# Nanobody substitutions against a DUF6504 domain

The starting design was a 121-residue nanobody directed at a DUF6504 domain-containing protein from Actinomycetota.

Target: MVTLIEEPVDVSAVFRGGRLRPTAFLWRGRRYDIRRVLGTYRLLKGRYLELHYSVMSDNPEVYELRFSTEGMSWSLVRVHSEG

Starting nanobody: QVQLQESGGGLVQAGGSLRLSCAASGTTGRILAMGWYRQAPGKEREFVAAIYDDGDTDYADSVKGRFTISRDNAKNTVYLQMNSLKPEDTAVYYCAVRTRNRRTGIHGLYWGQGTQVTVSS

Structure prediction before any mutation:
Amino acid sequence: MVTLIEEPVDVSAVFRGGRLRPTAFLWRGRRYDIRRVLGTYRLLKGRYLELHYSVMSDNPEVYELRFSTEGMSWSLVRVHSEG
Amino acid sequence: QVQLQESGGGLVQAGGSLRLSCAASGTTGRILAMGWYRQAPGKEREFVAAIYDDGDTDYADSVKGRFTISRDNAKNTVYLQMNSLKPEDTAVYYCAVRTRNRRTGIHGLYWGQGTQVTVSS
């Protein structure tokens, strides 16, 4: 099951080896520490790059975060849950 | 249809050991992670351990040094060796498998039926 969220979120991230890597995010008053980035992909939206991260926390769901270079901002795009 | 077959639970005295296994079948995408969660009565399901597609492992702090996760890639089977068991480890243990559909990019999350682990004091 995939739930569309499309909400801005605060993200802690590092640059490591020249690559941006999220480490935690804050969503609806809860902190989610990222155990693993399960996958990444990039999209071009007009002239701007969007970086997508599918992440795992202690919760069982997979969270898809997006960093938009247009606004230099983070959003939670979708949650992938059971099914 | 993804199916998970769990085994290995039971009753054991504190300080003892158990080995859980979970075999995945019917997967239609790439398995990104296999692992274990547990749920004690009246508590939320909590993370125990995961093994990822590159062989890296991850553990909850409460089980580090006592539990070992491993995987047989040829059989899509994950194992949890549980040593030095404590009464607080008593829970239903659930196998979890995370996939990514190659065509759609959608992540799947699949659960086993659960196996009871009871550690008596």
């Amino acid at each position: 099951m995939v739930t569309l969220i499309e909400e801005p979120v605060d993200v802690s991230a590092v640059f490591r080896g020249g690559r941006l890597r999220p480490t935690a995010f804050l969503w609806r008053g809860r902190r989610y520490d990222i155990r693993r980035v399960l996958g990444t992909y990039r999209l071009l939206k007009g002239r701007y790059l969007e970086l997508h991260y599918s992440v795992m926390s202690d919760n069982p769901e997979v969270y898809e975060l997006r960093f938009s270079t247009e606004g230099m901002s983070w959003s939670l795009v979708r949650v992938h849950s059971e099914g | 249809q993804v199916q998970l077959q769990e085994s290995g639970g039971g009753l054991v005295q504190a300080g003892g050991s158990l080995r859980l296994s979970c075999a995945a079948s019917g997967t239609t995408g790439r398995i990104l992670a296999m692992g274990w969660y547990r749920q004690a009565p009246g508590k939320e399901r909590e993370f125990v351990a995961a093994i990822y597609d590159d062989g890296d492992t991850d553990y909850a702090d409460s089980v580090k040094g006592r539990f070992t996760i491993s995987r047989d890639n040829a059989k899509n089977t994950v194992y949890l060796q549980m040593n030095s068991l404590k009464p607080e480890d008593t829970a239903v243990y659930y196998c979890a498998v995370r996939t990514r559909n190659r065509r759609t990019g959608i992540h799947g999350l699949y659960w086993g039926q659960g196996t009871q682990v009871t550690v008596s004091s």

Residues are numbered sequentially along each chain, not by an antibody scheme. Every structure here, and every gain, loss or tie, is a computational estimate rather than a measurement.

The binder lay across several target strands and an adjoining loop. Its CDR2 aspartates D53, D54 and D56 formed salt bridges with target R36, while its D58 paired with target R35. CDR3 reached target V62, H80 and the C-terminus, and framework residues Y37 and W111 rested against target P60.

## Round 1: D58E

Binder D58 lay against target R35 and formed a salt bridge with it. D58E was classed as reducing predicted affinity and was dropped.

Glutamate kept the bridge but lost the packing, and binder L32, Y37 and F47 also lost contacts, although binder R100 reached target Y41. The longer side chain may have preserved the charge pair at the expense of a close fit.

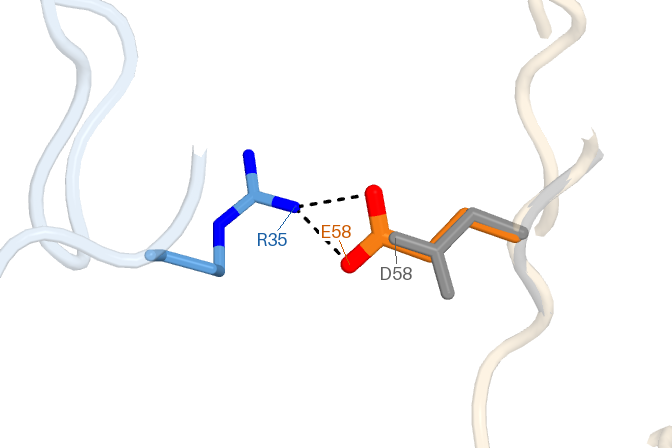
D58E beside target R35, with the old binder laid onto the new pose; in all close-ups the old side chain is gray, the new one orange and target residues blue. Only one of the repeated predictions is pictured each time, with dashes for its possible hydrogen bonds; the text counts only contacts that most of the models share.

## Round 2: L32F+I106L+Y110L

Binder L32 touched target L38, I106 touched target V2, and Y110 grazed target G83. The substitutions left a much weaker predicted binder.

No reliable pose emerged. All three positions stayed hydrophobic, so shape may have been the problem, but no single substitution could be blamed.

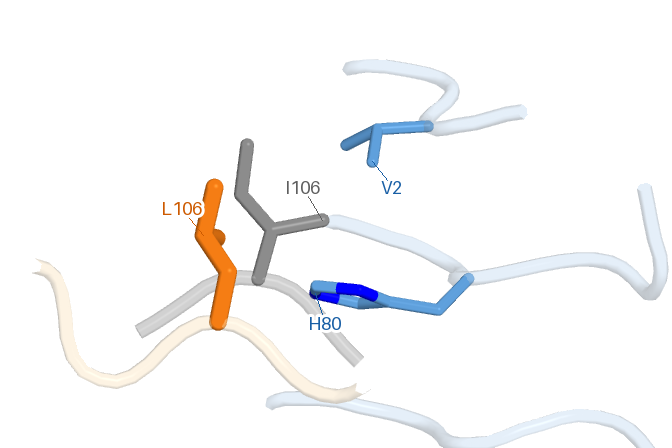
I106L with target V2 and H80.

## Round 3: D54Y+H107A

Binder D54 paired with target R36. Binder H107 sat against target S54, V62 and H80, hydrogen-bonding to S54 and, through its backbone, to H80. The variant was predicted to bind far worse.

It could not be placed with confidence. Losing either the charge or the well-surrounded ring could have been responsible.

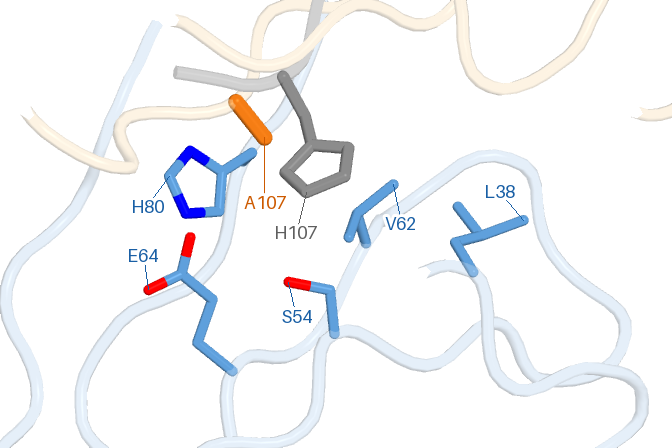
H107A among target L38, S54, V62, E64 and H80.

## Round 4: A50P+Y52M+Y59F

In CDR2, A50 brushed target M56, Y52 covered target R36, L38 and M56, and the Y59 backbone hydrogen-bonded to target R35. With these substitutions, the complex was expected to be far less stable.

The pose was uncertain. Proline might have distorted the backbone, or methionine might have replaced a flat ring poorly; this round could not separate the effects.

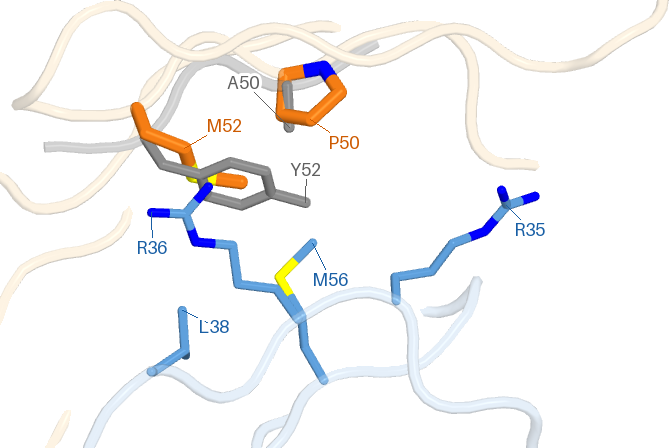
Y52M and A50P near target R35, R36, L38 and M56.

## Round 5: Y59R

Y59R alone altered the binder residue whose backbone bonded to target R35. Predicted engagement was comparable to that of the starting design, which was retained.

Arginine made only glancing contact with R35, suggesting that neither the tyrosine ring nor that hydrogen bond was essential.

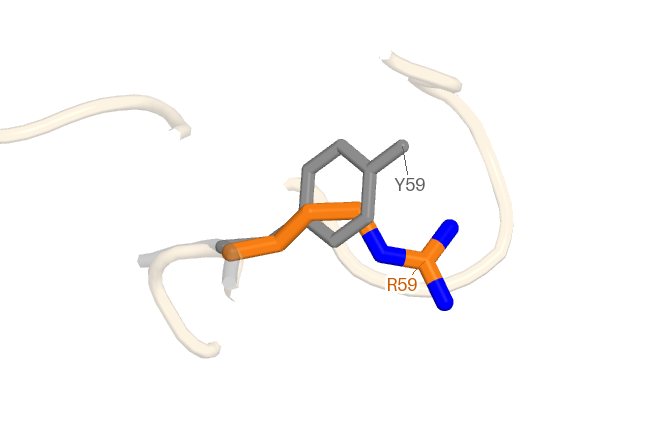
Y59R, with no target residue close enough to be drawn.

## Round 6: Y52F+Y110R

Binder Y52 lay over target R36, L38 and M56, whereas Y110 only skimmed target G83. The pair was classed as neutral for predicted affinity and was not kept.

F52 retained all three partners, and R110 made no lasting contact. Target L38 exchanged its contact with binder L32 for one with H107. The hydroxyl at 52 therefore seemed dispensable.

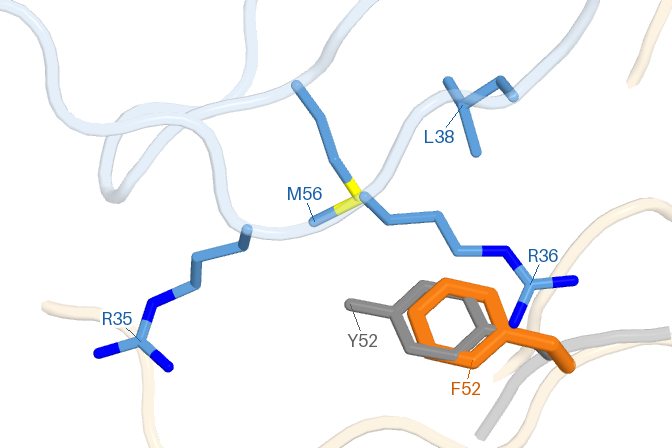
Y52F with target R35, R36, L38 and M56.

## Round 7: G105R+H107F+L109I

Binder G105 had no steady partner, H107 sat among target S54, V62 and H80, and L109 touched target P60 and shared a backbone hydrogen bond with target G83. The substitutions made a stronger predicted binder, which became the best design so far.

F107 gave up histidine's hydrogen bonds but added target L38, which binder Y52 released. I109 kept its predecessor's contacts and extended to target E61, V62, H80, S81 and E82, while R105 grazed target Y41. Broader nonpolar packing plausibly helped, though the credit belonged to the set.

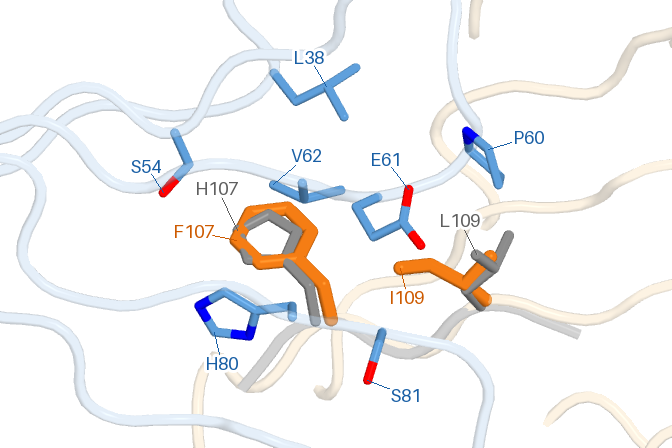
L109I and H107F with target L38, S54, P60, E61, V62, H80 and S81.

## Round 8: Y52R

Binder Y52 now touched target R36 and M56. The Y52R variant was predicted to bind far worse than the best design so far.

No dependable pose was found. Arginine removed a ring that phenylalanine had preserved and put positive charge near target R36, so lost packing and repulsion were both plausible causes.

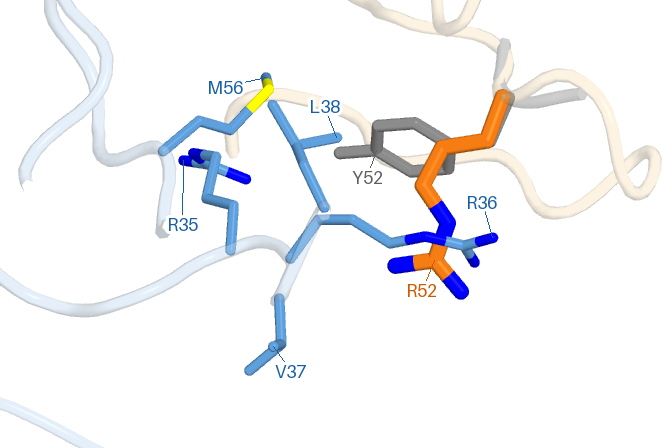
Y52R, laid onto the earlier design's pose, with target R35, R36, V37, L38 and M56.

## Round 9: R98G

Binder R98 lay against target M56 and P60 and hydrogen-bonded to the P60 backbone. With R98G, the modelled complex was far less stable.

Its arrangement was unresolved. Glycine could supply neither the bulk nor the side-chain hydrogen bond, and may also have loosened CDR3.

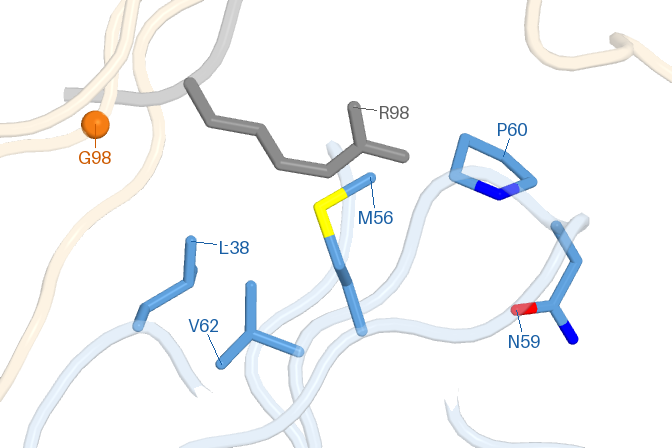
R98G near target L38, M56, N59, P60 and V62.

## Round 10: I109A

Binder I109 contacted target P60 to V62 and H80 to E82, with a backbone bond to G83. I109A sharply reduced predicted engagement.

Alanine made only faint contacts and lost the bond. A new salt bridge between binder E44 and target R30 did not compensate. A methyl group was probably too small to seat this end of CDR3.

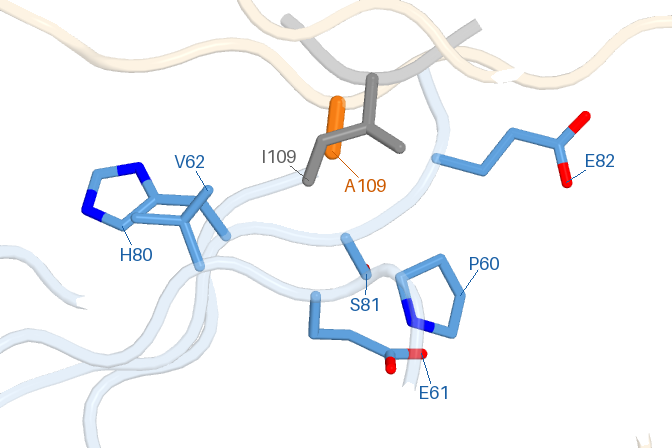
I109A with target P60, E61, V62, H80, S81 and E82.

## Round 11: L32N

In CDR1, L32 rested against target L38. L32N was classed as enhancing predicted affinity and was carried forward.

Asparagine kept that contact and added a hydrogen bond to the L38 backbone, suggesting that an amide suited this spot. Binder Y52 regained target L38, I106 regained target V2, and the F107 backbone bonded to target H80, while I109 lost target P60 and E61. Some benefit may thus have been indirect.

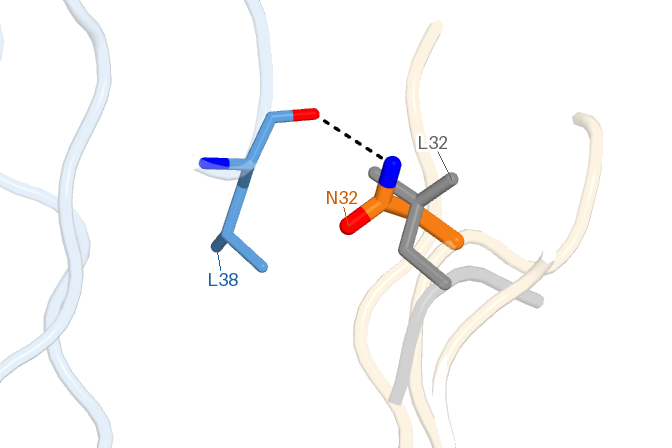
L32N beside target L38.

## Round 12: F107L

Binder F107 nestled among target L38, S54, V62 and H80. F107L left a much weaker predicted binder.

It had no trustworthy pose. Since leucine is also hydrophobic, the site probably favored the flat ring shared by histidine and phenylalanine.

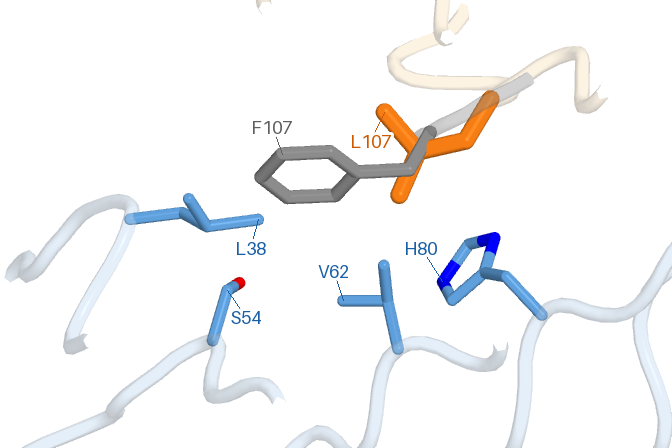
F107L among target L38, S54, V62 and H80.

## Round 13: R98Y+G108S

Binder R98 touched target M56 and P60 and bonded to the P60 backbone; G108 had no steady contact. The variant was predicted to bind better and became the best design so far.

Y98 preserved arginine's interactions and added target V62. Binder I106 gained target H80 and I109 regained target E61, but N32 lost its hold on target L38. The ring may have suited this nonpolar patch better, although S108, still without a partner, could have helped by shaping the loop.

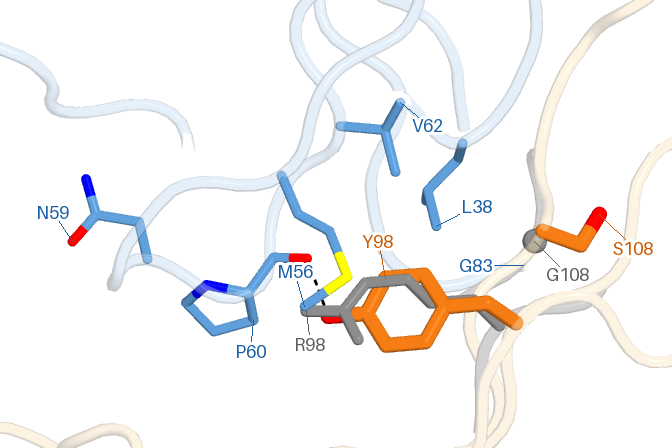
R98Y and G108S with target L38, M56, N59, P60, V62 and G83.

## Round 14: Y52G+F107D

Binder Y52 covered target R36, L38 and M56, and F107 touched target L38, G39, S54, V62 and H80. With both replaced, the complex was expected to be far less stable.

G52 merely brushed R36. D107 hydrogen-bonded to S54 but lost L38 and G39, and binder Y98 lost target P60. New hydrogen bonds from binder N32 and Y37 to the target backbone apparently could not make up for two missing rings.

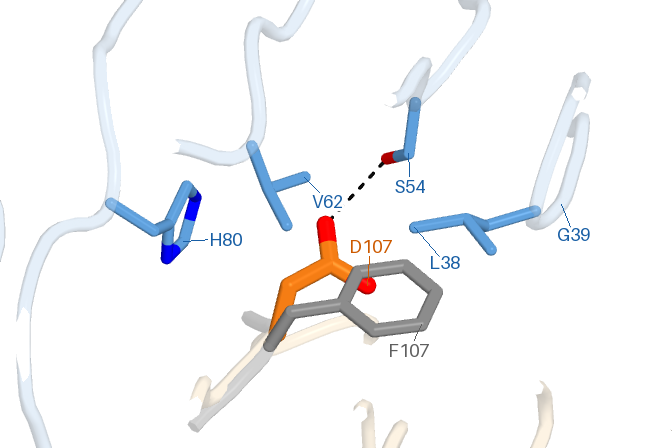
F107D among target L38, G39, S54, V62 and H80.

## Round 15: Y98D+R100G+R105Y

Binder Y98 lay on target M56, P60 and V62, R100 bonded to the backbone of target T40, and R105 rested on target Y41. Predicted engagement fell steeply with these substitutions.

The pose could not be established. A short, charged residue at 98 would fit a nonpolar patch poorly, but losing either arginine might also have mattered.

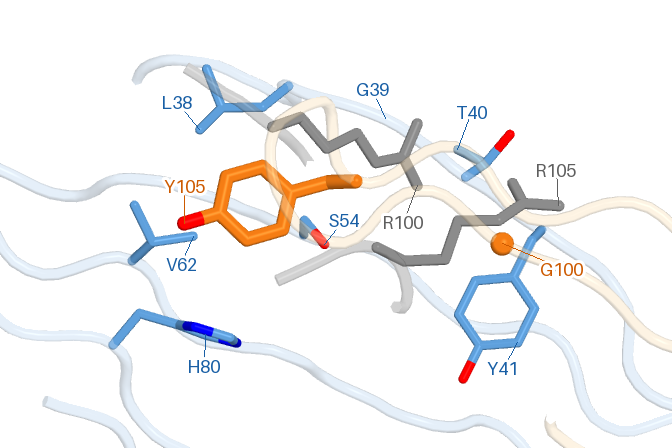
R105Y and R100G with target L38, G39, T40, Y41, S54, V62 and H80.

## Round 16: I109L

Binder I109 touched target E61 and S81 and kept its backbone bond to target G83. I109L was classed as neutral for predicted affinity, so isoleucine stayed.

Leucine retained the bond and leaned on target P60 instead. Size seemed more important than branching, hinting that round 7 owed more to its other substitutions.

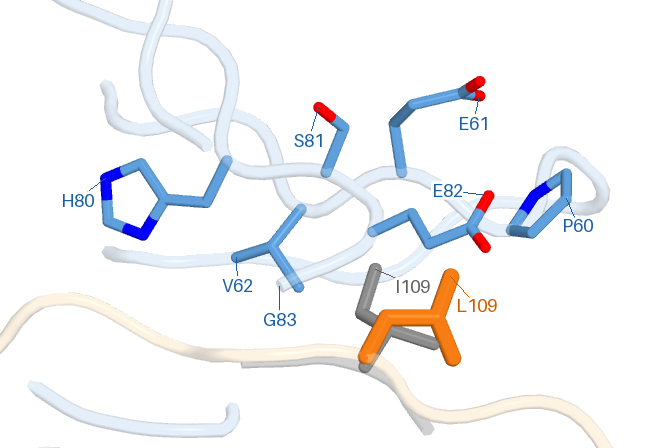
I109L with target P60, E61, V62, H80, S81, E82 and G83.

## The final design

The best design overall came from round 13 and carried L32N+R98Y+G105R+H107F+G108S+L109I. It was predicted to bind far better than the start, with a confidently modelled interface.

Final nanobody: QVQLQESGGGLVQAGGSLRLSCAASGTTGRINAMGWYRQAPGKEREFVAAIYDDGDTDYADSVKGRFTISRDNAKNTVYLQMNSLKPEDTAVYYCAVYTRNRRTRIFSIYWGQGTQVTVSS

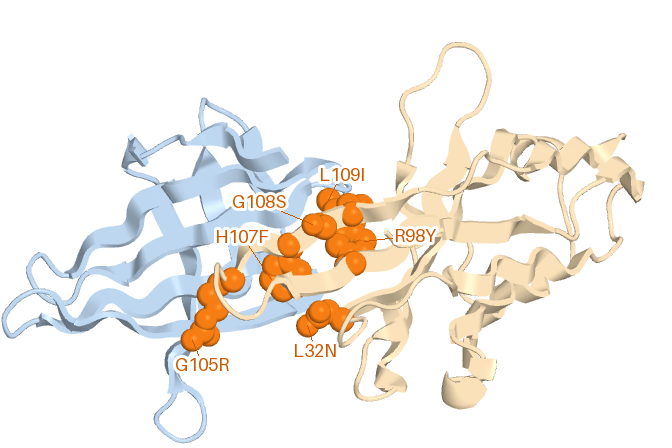
The final complex, with the target pale blue, the binder pale orange and side chains that differ from the start as orange spheres.

## What this target wants

The predictions favor an aromatic ring at binder 107, among target L38, S54, V62 and H80, and tyrosine or phenylalanine at 52, over target R36, L38 and M56. At 98 they favor a large side chain that covers target M56 and P60 and bonds to the P60 backbone, as tyrosine did. Position 109 suits isoleucine or leucine near the target's C-terminus.

Around this core, the favored design kept CDR2 aspartates facing target R35 and R36, though only 58 was tested alone. Asparagine was preferred to leucine at 32, even if its hydrogen bond did not persist, while 59 and 110 tolerated arginine.

The predictions argue against arginine at 52, glutamate at 58, glycine at 98, leucine at 107 and alanine at 109, and more generally against trading the core rings for small polar or minimal side chains.